The target was acyl carrier protein from Pseudomonadota.

Target sequence: MSERITKNEIRGRLVDMVAHALESPPQGIRCDILLSKLGVDSMAVVDMSAQLEAWLHMEIEPTIVWDYPTIDAMASYLEEQYLARASLS

Starting nanobody, numbered sequentially along the chain: QVQLVESGGGLVQAGGSLRLSCTASGRTSSIFPMAWFRQAPGKERDRVSAILWDGGLPWYHDSVKGRFTISRDNAKNTVYLQMNSLKPEDTAVYYCAANDEFTPHNESLIQYWGQGTQVTVSS

The two are predicted to dock like this:
């Protein structure tokens, strides 16, 4: 059966995506400050949402950034949504 | 900490226009996402529009698409809502909303609300 994706795995992927977008080392990416403070712009958010959709196999609108504008908040939300969809399958 | 102050509300005839402003002060992080909400008497707050910190990804509720335009001027720490072709159904208190970059996040990450500005659209 497929492996359960955890919040820590989602956080790690978000860190990698942000690090790639900023051309920065992932070790310096803080998960508890605004994506805007990290330097992430709207184009990067759109790219990140598309990558997450491909990975998690669920619809992810880039507009979720309005409610979950830090990596930690977004990871918690995505885990919750992933678990809800996985329990339906 | 951040304080949000709305202005620009008032009484207007149907078909008229208003421009709302929301100015952030205090710990001025003008680069956080901002949103407009509205609340009619006896109703829950509903999201009206939102905009990212760089002015990108403007979002509009279906009921206001084509009539309302959100924009921001980060040099003034201000977000605007241009409301055209107003209808009596747009009557509500309008609030701007944002997060503080240092505030812990839960299921809802909107930590700061303005006091609201009344918009009344008469037929």
């Amino acid at each position: 059966m497929s492996e359960r994706i955890t919040k820590n795995e989602i956080r790690g992927r978000l860190v990698d995506m942000v690090a790639h977008a900023l051309e920065s080392p992932p070790q310096g990416i803080r998960c508890d400050i605004l994506l805007s403070k990290l330097g992430v712009d709207s184009m990067a958010v759109v790219d990140m949402s598309a990558q997450l959709e491909a990975w998690l196999h669920m619809e992810i609108e880039p507009t979720i950034v309005w409610d979950y504008p830090t990596i930690d908040a977004m990871a918690s939300y995505l885990e919750e949504q992933y678990l809800a969809r996985a329990s339906l399958s | 900490q951040v304080q949000l102050v709305e202005s620009g509300g008032g009484l207007v005839q149907a078909g008229g226009s208003l421009r709302l402003s929301c100015t952030a002060s205090g710990r001025t992080s003008s680069i956080f996402p901002m949103a407009w909400f509205r609340q009619a008497p006896g109703k829950e707050r509903d999201r009206v529009s939102a905009i990212l910190w760089d002015g990108g990804l403007p979002w509009y509720h279906d009921s206001v698409k084509g009539r309302f335009t959100i924009s921001r001027d980060n040099a003034k720490n201000t977000v605007y809502l241009q409301m055209n072709s107003l209808k009596p159904e747009d009557t509500a208190v309008y609030y701007c909303a944002a997060n503080d970059e240092f505030t812990p996040h839960n299921e809802s990450l909107i930590q700061y609300w303005g006091q609201g500005t009344q918009v009344t659209v008469s037929s």

All structures and binding outcomes described here came from computational prediction, not from measurement.

The first trial changed the binder's CDR1 with P33D, and the variant was predicted to bind more tightly than the starting design. Pro33 had rested against the target's Trp66. Asp33 kept that contact and added a hydrogen bond to the target's Ser36, which a proline side chain cannot make and which probably accounted for the gain. Nearby, the binder's Leu52 traded target Val65 for Asp41, and its Trp53 lost touch with target Leu35. This variant became the incumbent, the design against which further changes were judged.

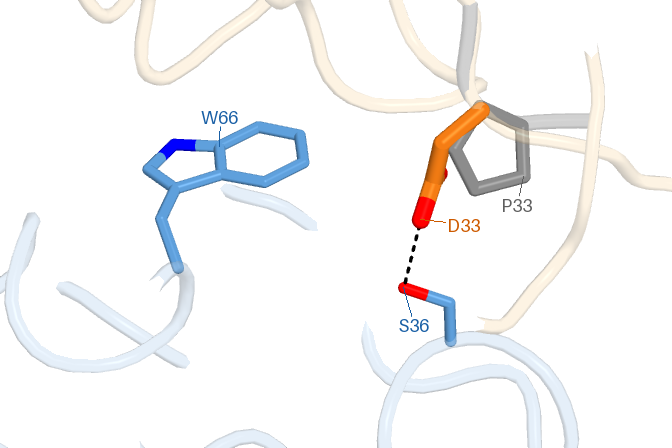
P33D with the old binder laid onto the new pose, showing the old side chain in gray, the new one in orange and the target's Ser36 and Trp66 in blue. Dashes in these pictures mark polar contacts in a single prediction; the discussion ignores those that don't recur across predictions.

Trial 2 combined S29F in CDR1 with F102W in CDR3, and predicted binding was stronger. Binder position 29 had no steady contact with the target as either serine or phenylalanine. At position 102, phenylalanine had lain against target Trp66, while the larger tryptophan ring reached Leu34 as well. Wider hydrophobic coverage was a plausible cause, but neither change was tested alone, so the credit could not be divided. Both were carried forward.

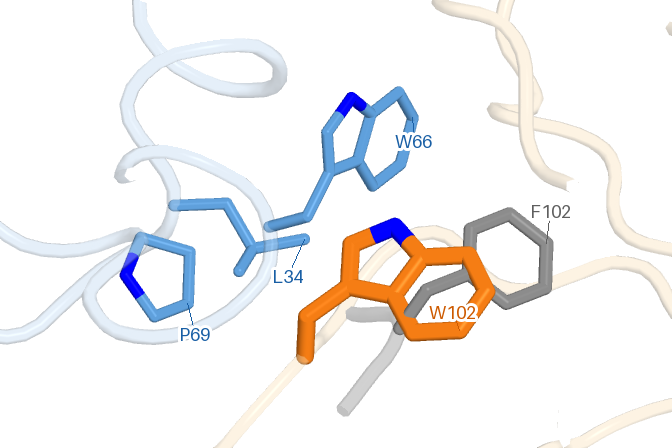
F102W beside the target's Leu34, Trp66 and Pro69.

With D100E in CDR3, trial 3 was predicted to bind far more weakly than the incumbent. The binder's Asp100 had only grazed target Leu34 and Lys37, yet with glutamate no reliable complex emerged. Such slight contacts did not explain the loss. Since the charge was unchanged, the extra length may have disturbed the loop. Asp100 stayed.

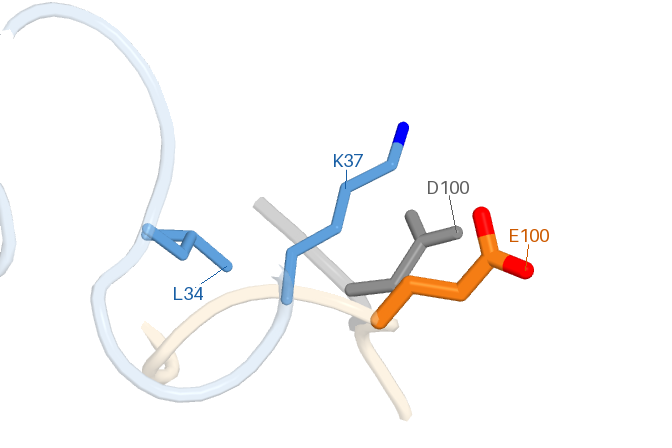
D100E near the target's Leu34 and Lys37, with the variant laid onto the earlier design's pose.

Trial 4 made G56T in CDR2, and predicted binding became much weaker. The binder's Gly56 had sat just within reach of target Ser42, and the threonine variant could not be placed on the target with confidence. Glycine permits backbone angles that other residues adopt poorly, so its value may have lain in shaping the loop. The change was discarded.

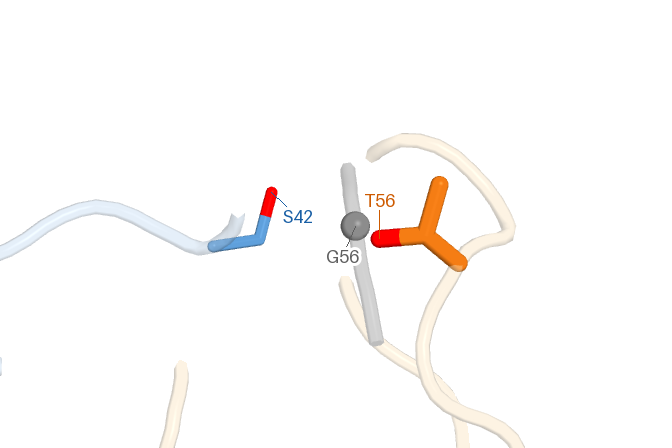
G56T next to the target's Ser42.

W53K, also in CDR2, gave a variant in trial 5 that was predicted to bind much more weakly. The binder's Trp53 had lain against target Ser36, Val40 and Asp41 and had hydrogen-bonded to the Val40 backbone. Lysine held no steady contact, despite the negative charge available on Asp41. The pose shifted: binder Asp33 lost its bond to target Ser36, binder Asp54 moved away from target Asp41, and binder Trp102 picked up target Val65. A flexible, charged chain apparently could not replace a broad ring that also donated a hydrogen bond, and Trp53 was retained.

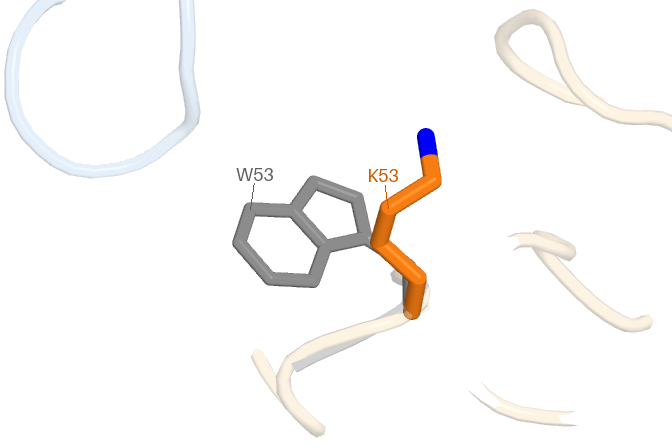
W53K with the old binder laid onto the new pose, where no target residue was close enough to be drawn.

Trial 6 paired two CDR2 changes, L52I and L57F, and predicted binding was far weaker. The binder's Leu52 had touched target Ser42 and Trp66. Its Leu57 had fitted against Ser42, Val45 and Pro62, with a backbone hydrogen bond to Trp66. The double variant had no dependable pose. Both replacements were still hydrophobic, which suggested a problem of shape, although either the earlier branching of isoleucine or the bulk of phenylalanine could have been responsible. Neither was kept.

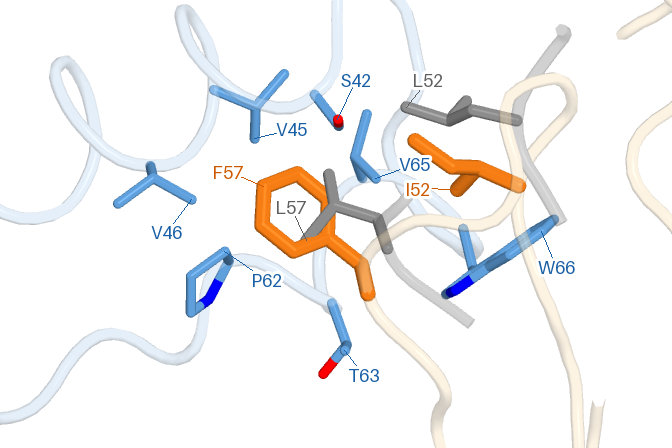
L52I and L57F among target residues including Ser42, Val45, Pro62 and Trp66.

The G56L variant of trial 7 was also predicted to bind far more weakly. The binder's light touch on target Ser42 gave way to a complex too uncertain to interpret. Leucine lacks the branch that threonine carries next to the backbone, so that branch alone was unlikely to be the problem at this CDR2 position. The incumbent kept its glycine.

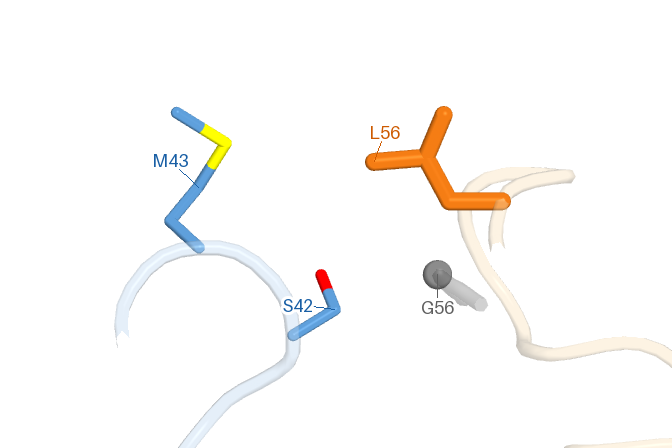
G56L beside the target's Ser42 and Met43.

In trial 8, D33Q in CDR1 left predicted binding much weaker. The binder's Asp33 had hydrogen-bonded to target Ser36 while leaning on Trp66, and glutamine produced no trustworthy pose. Glutamine can form hydrogen bonds too, but it is longer and neutral, so the site seemed to call for a compact residue, with the carboxylate perhaps a further help. Asp33 remained.

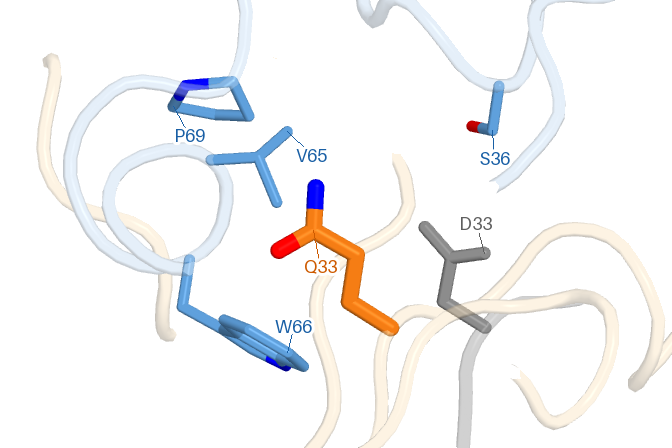
D33Q near the target's Ser36, Val65, Trp66 and Pro69.

Trial 9 introduced P104R in CDR3 and left predicted binding about the same. The binder's Pro104 had brushed target Asp67, but arginine formed no salt bridge there, nor any other lasting contact. Target Trp66 gained a contact with the binder's framework residue Arg47 and lost the one with its Trp102. Position 104 appeared to be peripheral, and the incumbent was not replaced.

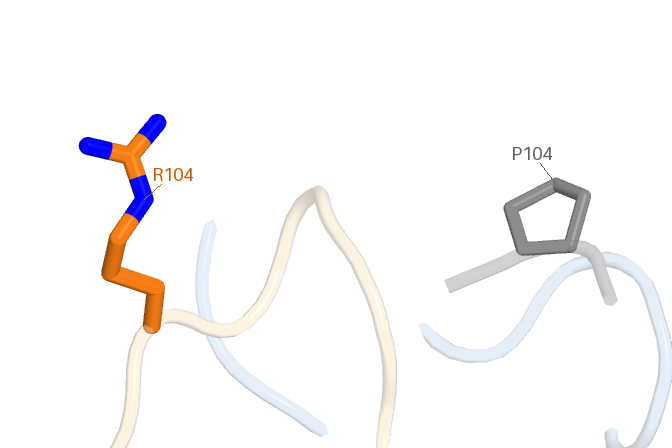
P104R with the old binder laid onto the new pose, with no target residue near enough to be drawn.

After L57H in CDR2, the trial 10 variant was predicted to bind much more weakly. The binder's Leu57 had covered a largely nonpolar patch formed by target Val45 and Pro62, next to Ser42. With histidine, no convincing complex was found. A flat, polar ring was probably a poor match for a surface that suited a branched aliphatic side chain, and the change was dropped.

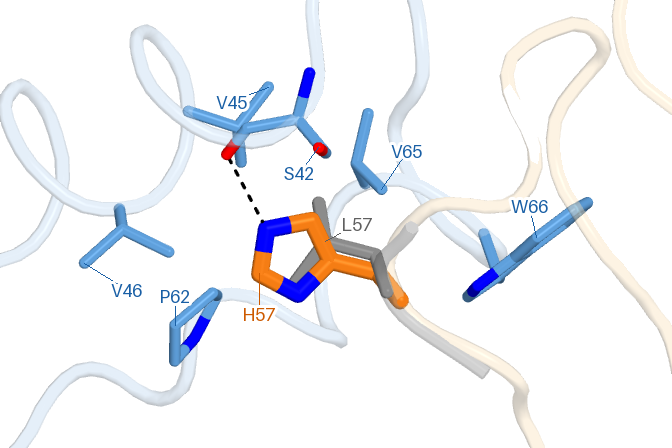
L57H among target residues including Ser42, Val45, Pro62 and Trp66.

Trial 11 returned to CDR3 with D100A, and predicted binding was essentially unchanged. Alanine kept the binder's faint contact with target Leu34 and gave up the one with Lys37, while binder Arg47 came against target Trp66. The negative charge at position 100 therefore seemed dispensable, which fitted the idea that glutamate had been too long. With no gain, the incumbent kept Asp100.

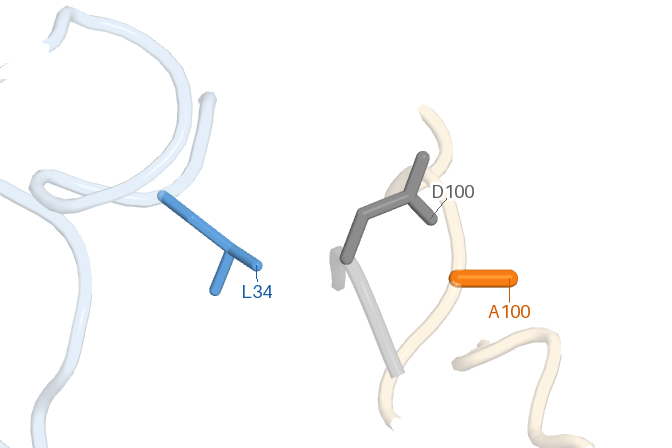
D100A next to the target's Leu34.

Trial 12 made L52F in CDR2, and the variant was predicted to bind far more tightly. Where the binder's leucine had reached target Ser42 and Trp66, phenylalanine also met Ser36, Asp41, Val45 and Val65. The ring seemed to fill a hollow between the target's helices that leucine had left partly empty, burying nonpolar surface beside Trp66.

The rest of the interface adjusted. Binder Arg47 settled against target Trp66, binder Trp102 left Trp66 and gained target Thr70, and binder Leu109 reached target Leu34. The binder's Asp54 also stopped pressing against the like-charged target Asp41, though it remained close. This variant became the incumbent.

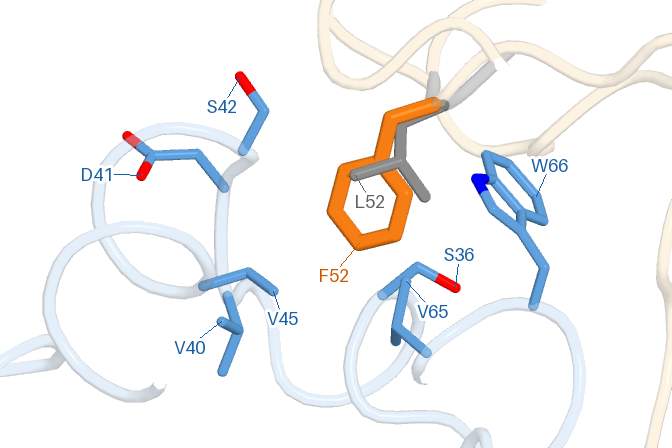
L52F surrounded by the target's Ser36, Val40, Asp41, Ser42, Val45, Val65 and Trp66.

Predicted binding was far weaker when trial 13 placed L57P in CDR2. The binder's Leu57 had still been contacting target Ser42, Val45 and Pro62 and bonding through its backbone to Trp66, whereas the proline variant had no credible pose. Proline has less reach than leucine and constrains the backbone, so it may have spoiled both the side-chain fit and the loop's shape. Leu57 was kept.

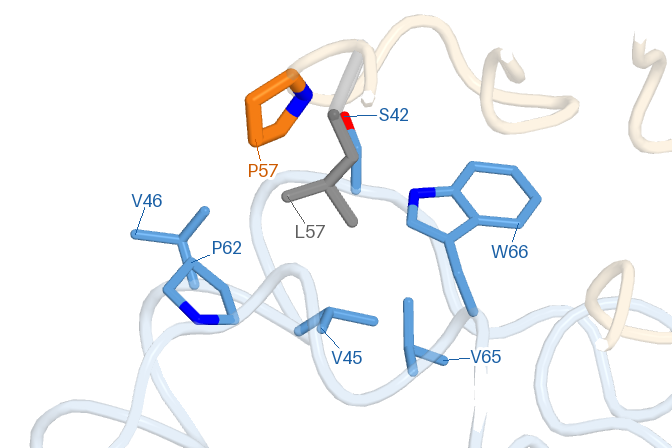
L57P near the target's Ser42, Val45, Pro62 and Trp66, with the variant laid onto the earlier design's pose.

Trial 14 tested F52T, which was predicted to bind much more weakly than the incumbent. Of the target surface that the binder's Phe52 had covered, threonine touched only Trp66. The pose moved, and the CDR2 neighbors suffered too: Trp53 lost its packing on target Val40, and Leu57 came away from target Ser42 and Val45. A new contact between binder Glu101 and target Leu34 did not compensate. The ring at position 52 appeared to help seat the whole loop, and it was retained.

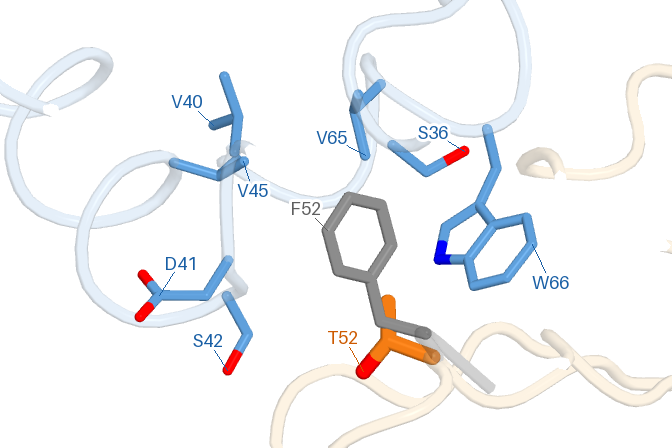
F52T with target residues including Ser36, Ser42, Val45, Val65 and Trp66.

F52S and G56L came together in trial 15, and predicted binding was much weaker. The binder lost both the ring that had reached target Val45, Val65 and Trp66 and the glycine beside target Ser42, and no reliable pose remained. G56L had already been damaging alone, so this trial could not show the separate cost of serine, although the threonine result suggested it would be substantial. Both changes were discarded.

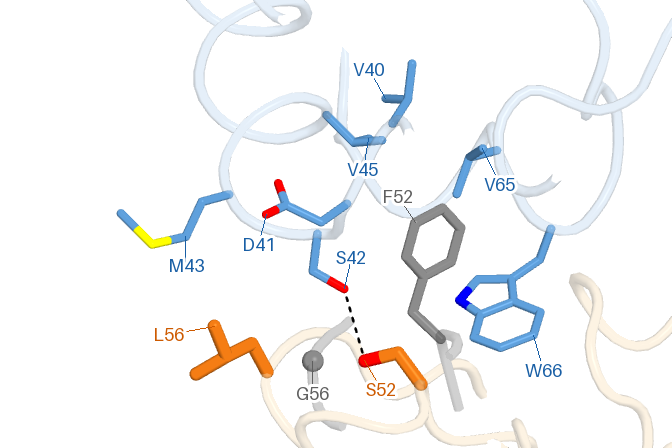
F52S and G56L near target residues including Ser42, Met43, Val45 and Trp66.

The trial 16 variant carried D33L in CDR1 and was predicted to bind far more weakly. A leucine side chain could not reproduce the hydrogen bond from binder Asp33 to target Ser36, and the complex became uncertain. The neighboring target Trp66 apparently did not make this a site for added hydrophobic bulk. Taken with the glutamine and the original proline, the result pointed to a compact residue, preferably one able to bond to Ser36. Asp33 stayed.

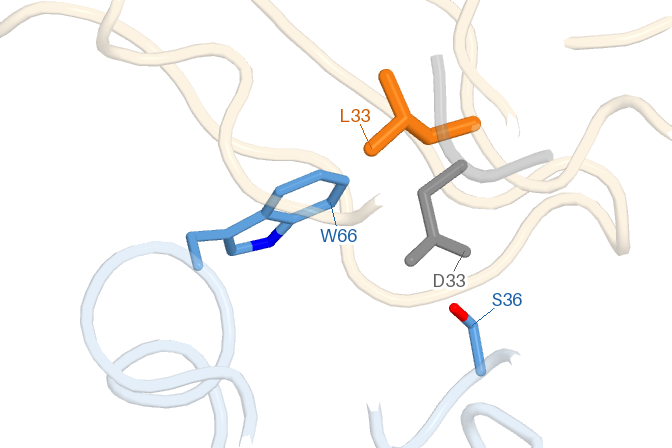
D33L beside the target's Ser36 and Trp66.

In trial 17, G56S made predicted binding much weaker. This time the complex kept its pose, and the binder's Ser56 grazed target Ser42 just as glycine had, so the contacts offered no explanation. That even a small side chain was costly supported the inference that CDR2 needed glycine's backbone freedom here. The incumbent stood.

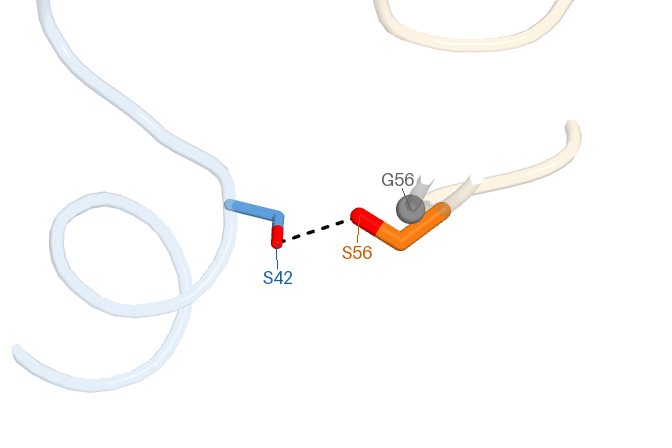
G56S next to the target's Ser42.

Trial 18 brought L57Y, and the variant was predicted to bind much more weakly. The binder's tyrosine kept target Pro62 and reached Val46, but gave up Ser42, Val45 and the backbone hydrogen bond to Trp66. The losses spread: binder Asp33 and Phe52 no longer held target Ser36, and binder Leu109 left target Leu34. The larger ring seemed unable to sit where leucine had without unsettling other contacts, and it was not adopted.

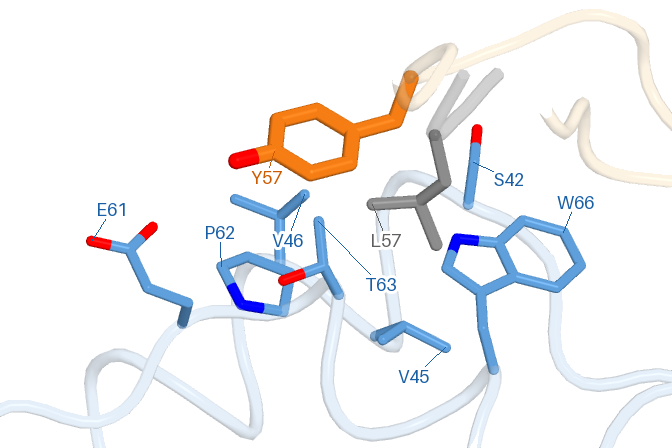
L57Y among target residues including Ser42, Val45, Val46, Pro62 and Trp66.

For W53Y with L57F in trial 19, predicted binding was far weaker. The binder's Tyr53 preserved the contacts of tryptophan with target Ser36, Val40 and Asp41, and hydrogen-bonded to the backbone of Gly39 as well as Val40. Its Phe57 retained all of leucine's contacts and added target Val46 and Val65. These contacts did not explain the decline, and neither change could be blamed alone, but touching more of the target had clearly not guaranteed a better prediction. Neither change was carried forward.

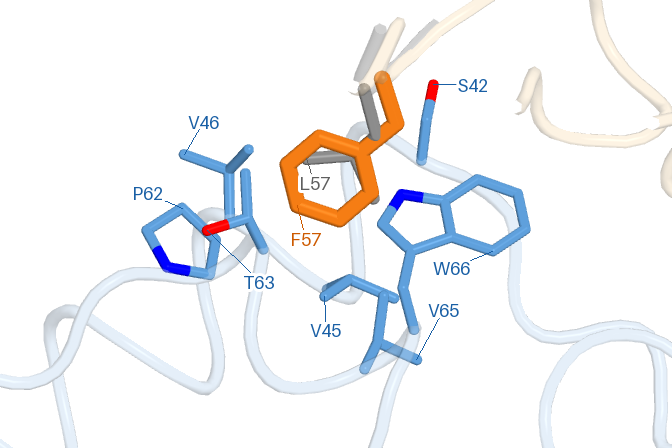
L57F among target residues including Ser42, Val45, Val46, Pro62, Val65 and Trp66.

The best design overall came from trial 12 and carried S29F, P33D, L52F and F102W. It had a confidently modelled interface and was predicted to bind far more tightly than the starting nanobody.

Final sequence: QVQLVESGGGLVQAGGSLRLSCTASGRTFSIFDMAWFRQAPGKERDRVSAIFWDGGLPWYHDSVKGRFTISRDNAKNTVYLQMNSLKPEDTAVYYCAANDEWTPHNESLIQYWGQGTQVTVSS

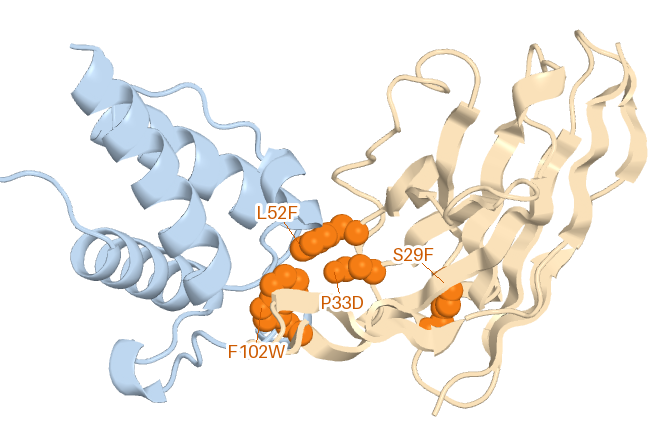
The whole final complex, with the target in pale blue, the binder in pale orange and the side chains that differed from the start as orange spheres.

The predictions favored a binder that surrounded the target's Trp66 and filled the adjoining surface around Ser36, Ser42, Val45 and Val65, mainly with CDR2. Phenylalanine at binder position 52 brought the largest gain. Around it, the preferred residues were tryptophan at 53 to cover the target's Val40 loop and bond to its backbone, glycine at 56, and leucine at 57 against target Val45 and Pro62. In CDR1, the short, charged Asp33 suited the space by target Ser36 and Trp66.

Several supporting contacts were never tested separately. Binder Asp54 hydrogen-bonded to target Ser42, binder Ala50 and Trp59 flanked target Trp66, and framework Arg47 both bonded to the backbone of Trp66 and formed a salt bridge with target Asp67. In CDR3, Trp102 covered target Leu34, Pro69 and Thr70, with the binder's Leu109 also on Leu34.

The predictions disfavored small polar residues at binder position 52, lysine at 53, every side chain tried at 56, rings at 57, glutamine or leucine at 33, and glutamate at 100. Alanine at 100 and arginine at 104 were tolerated but added nothing. Extra bulk was favored at the hollow beside the target's Trp66, while the neighboring CDR2 positions did best with the shapes they already had.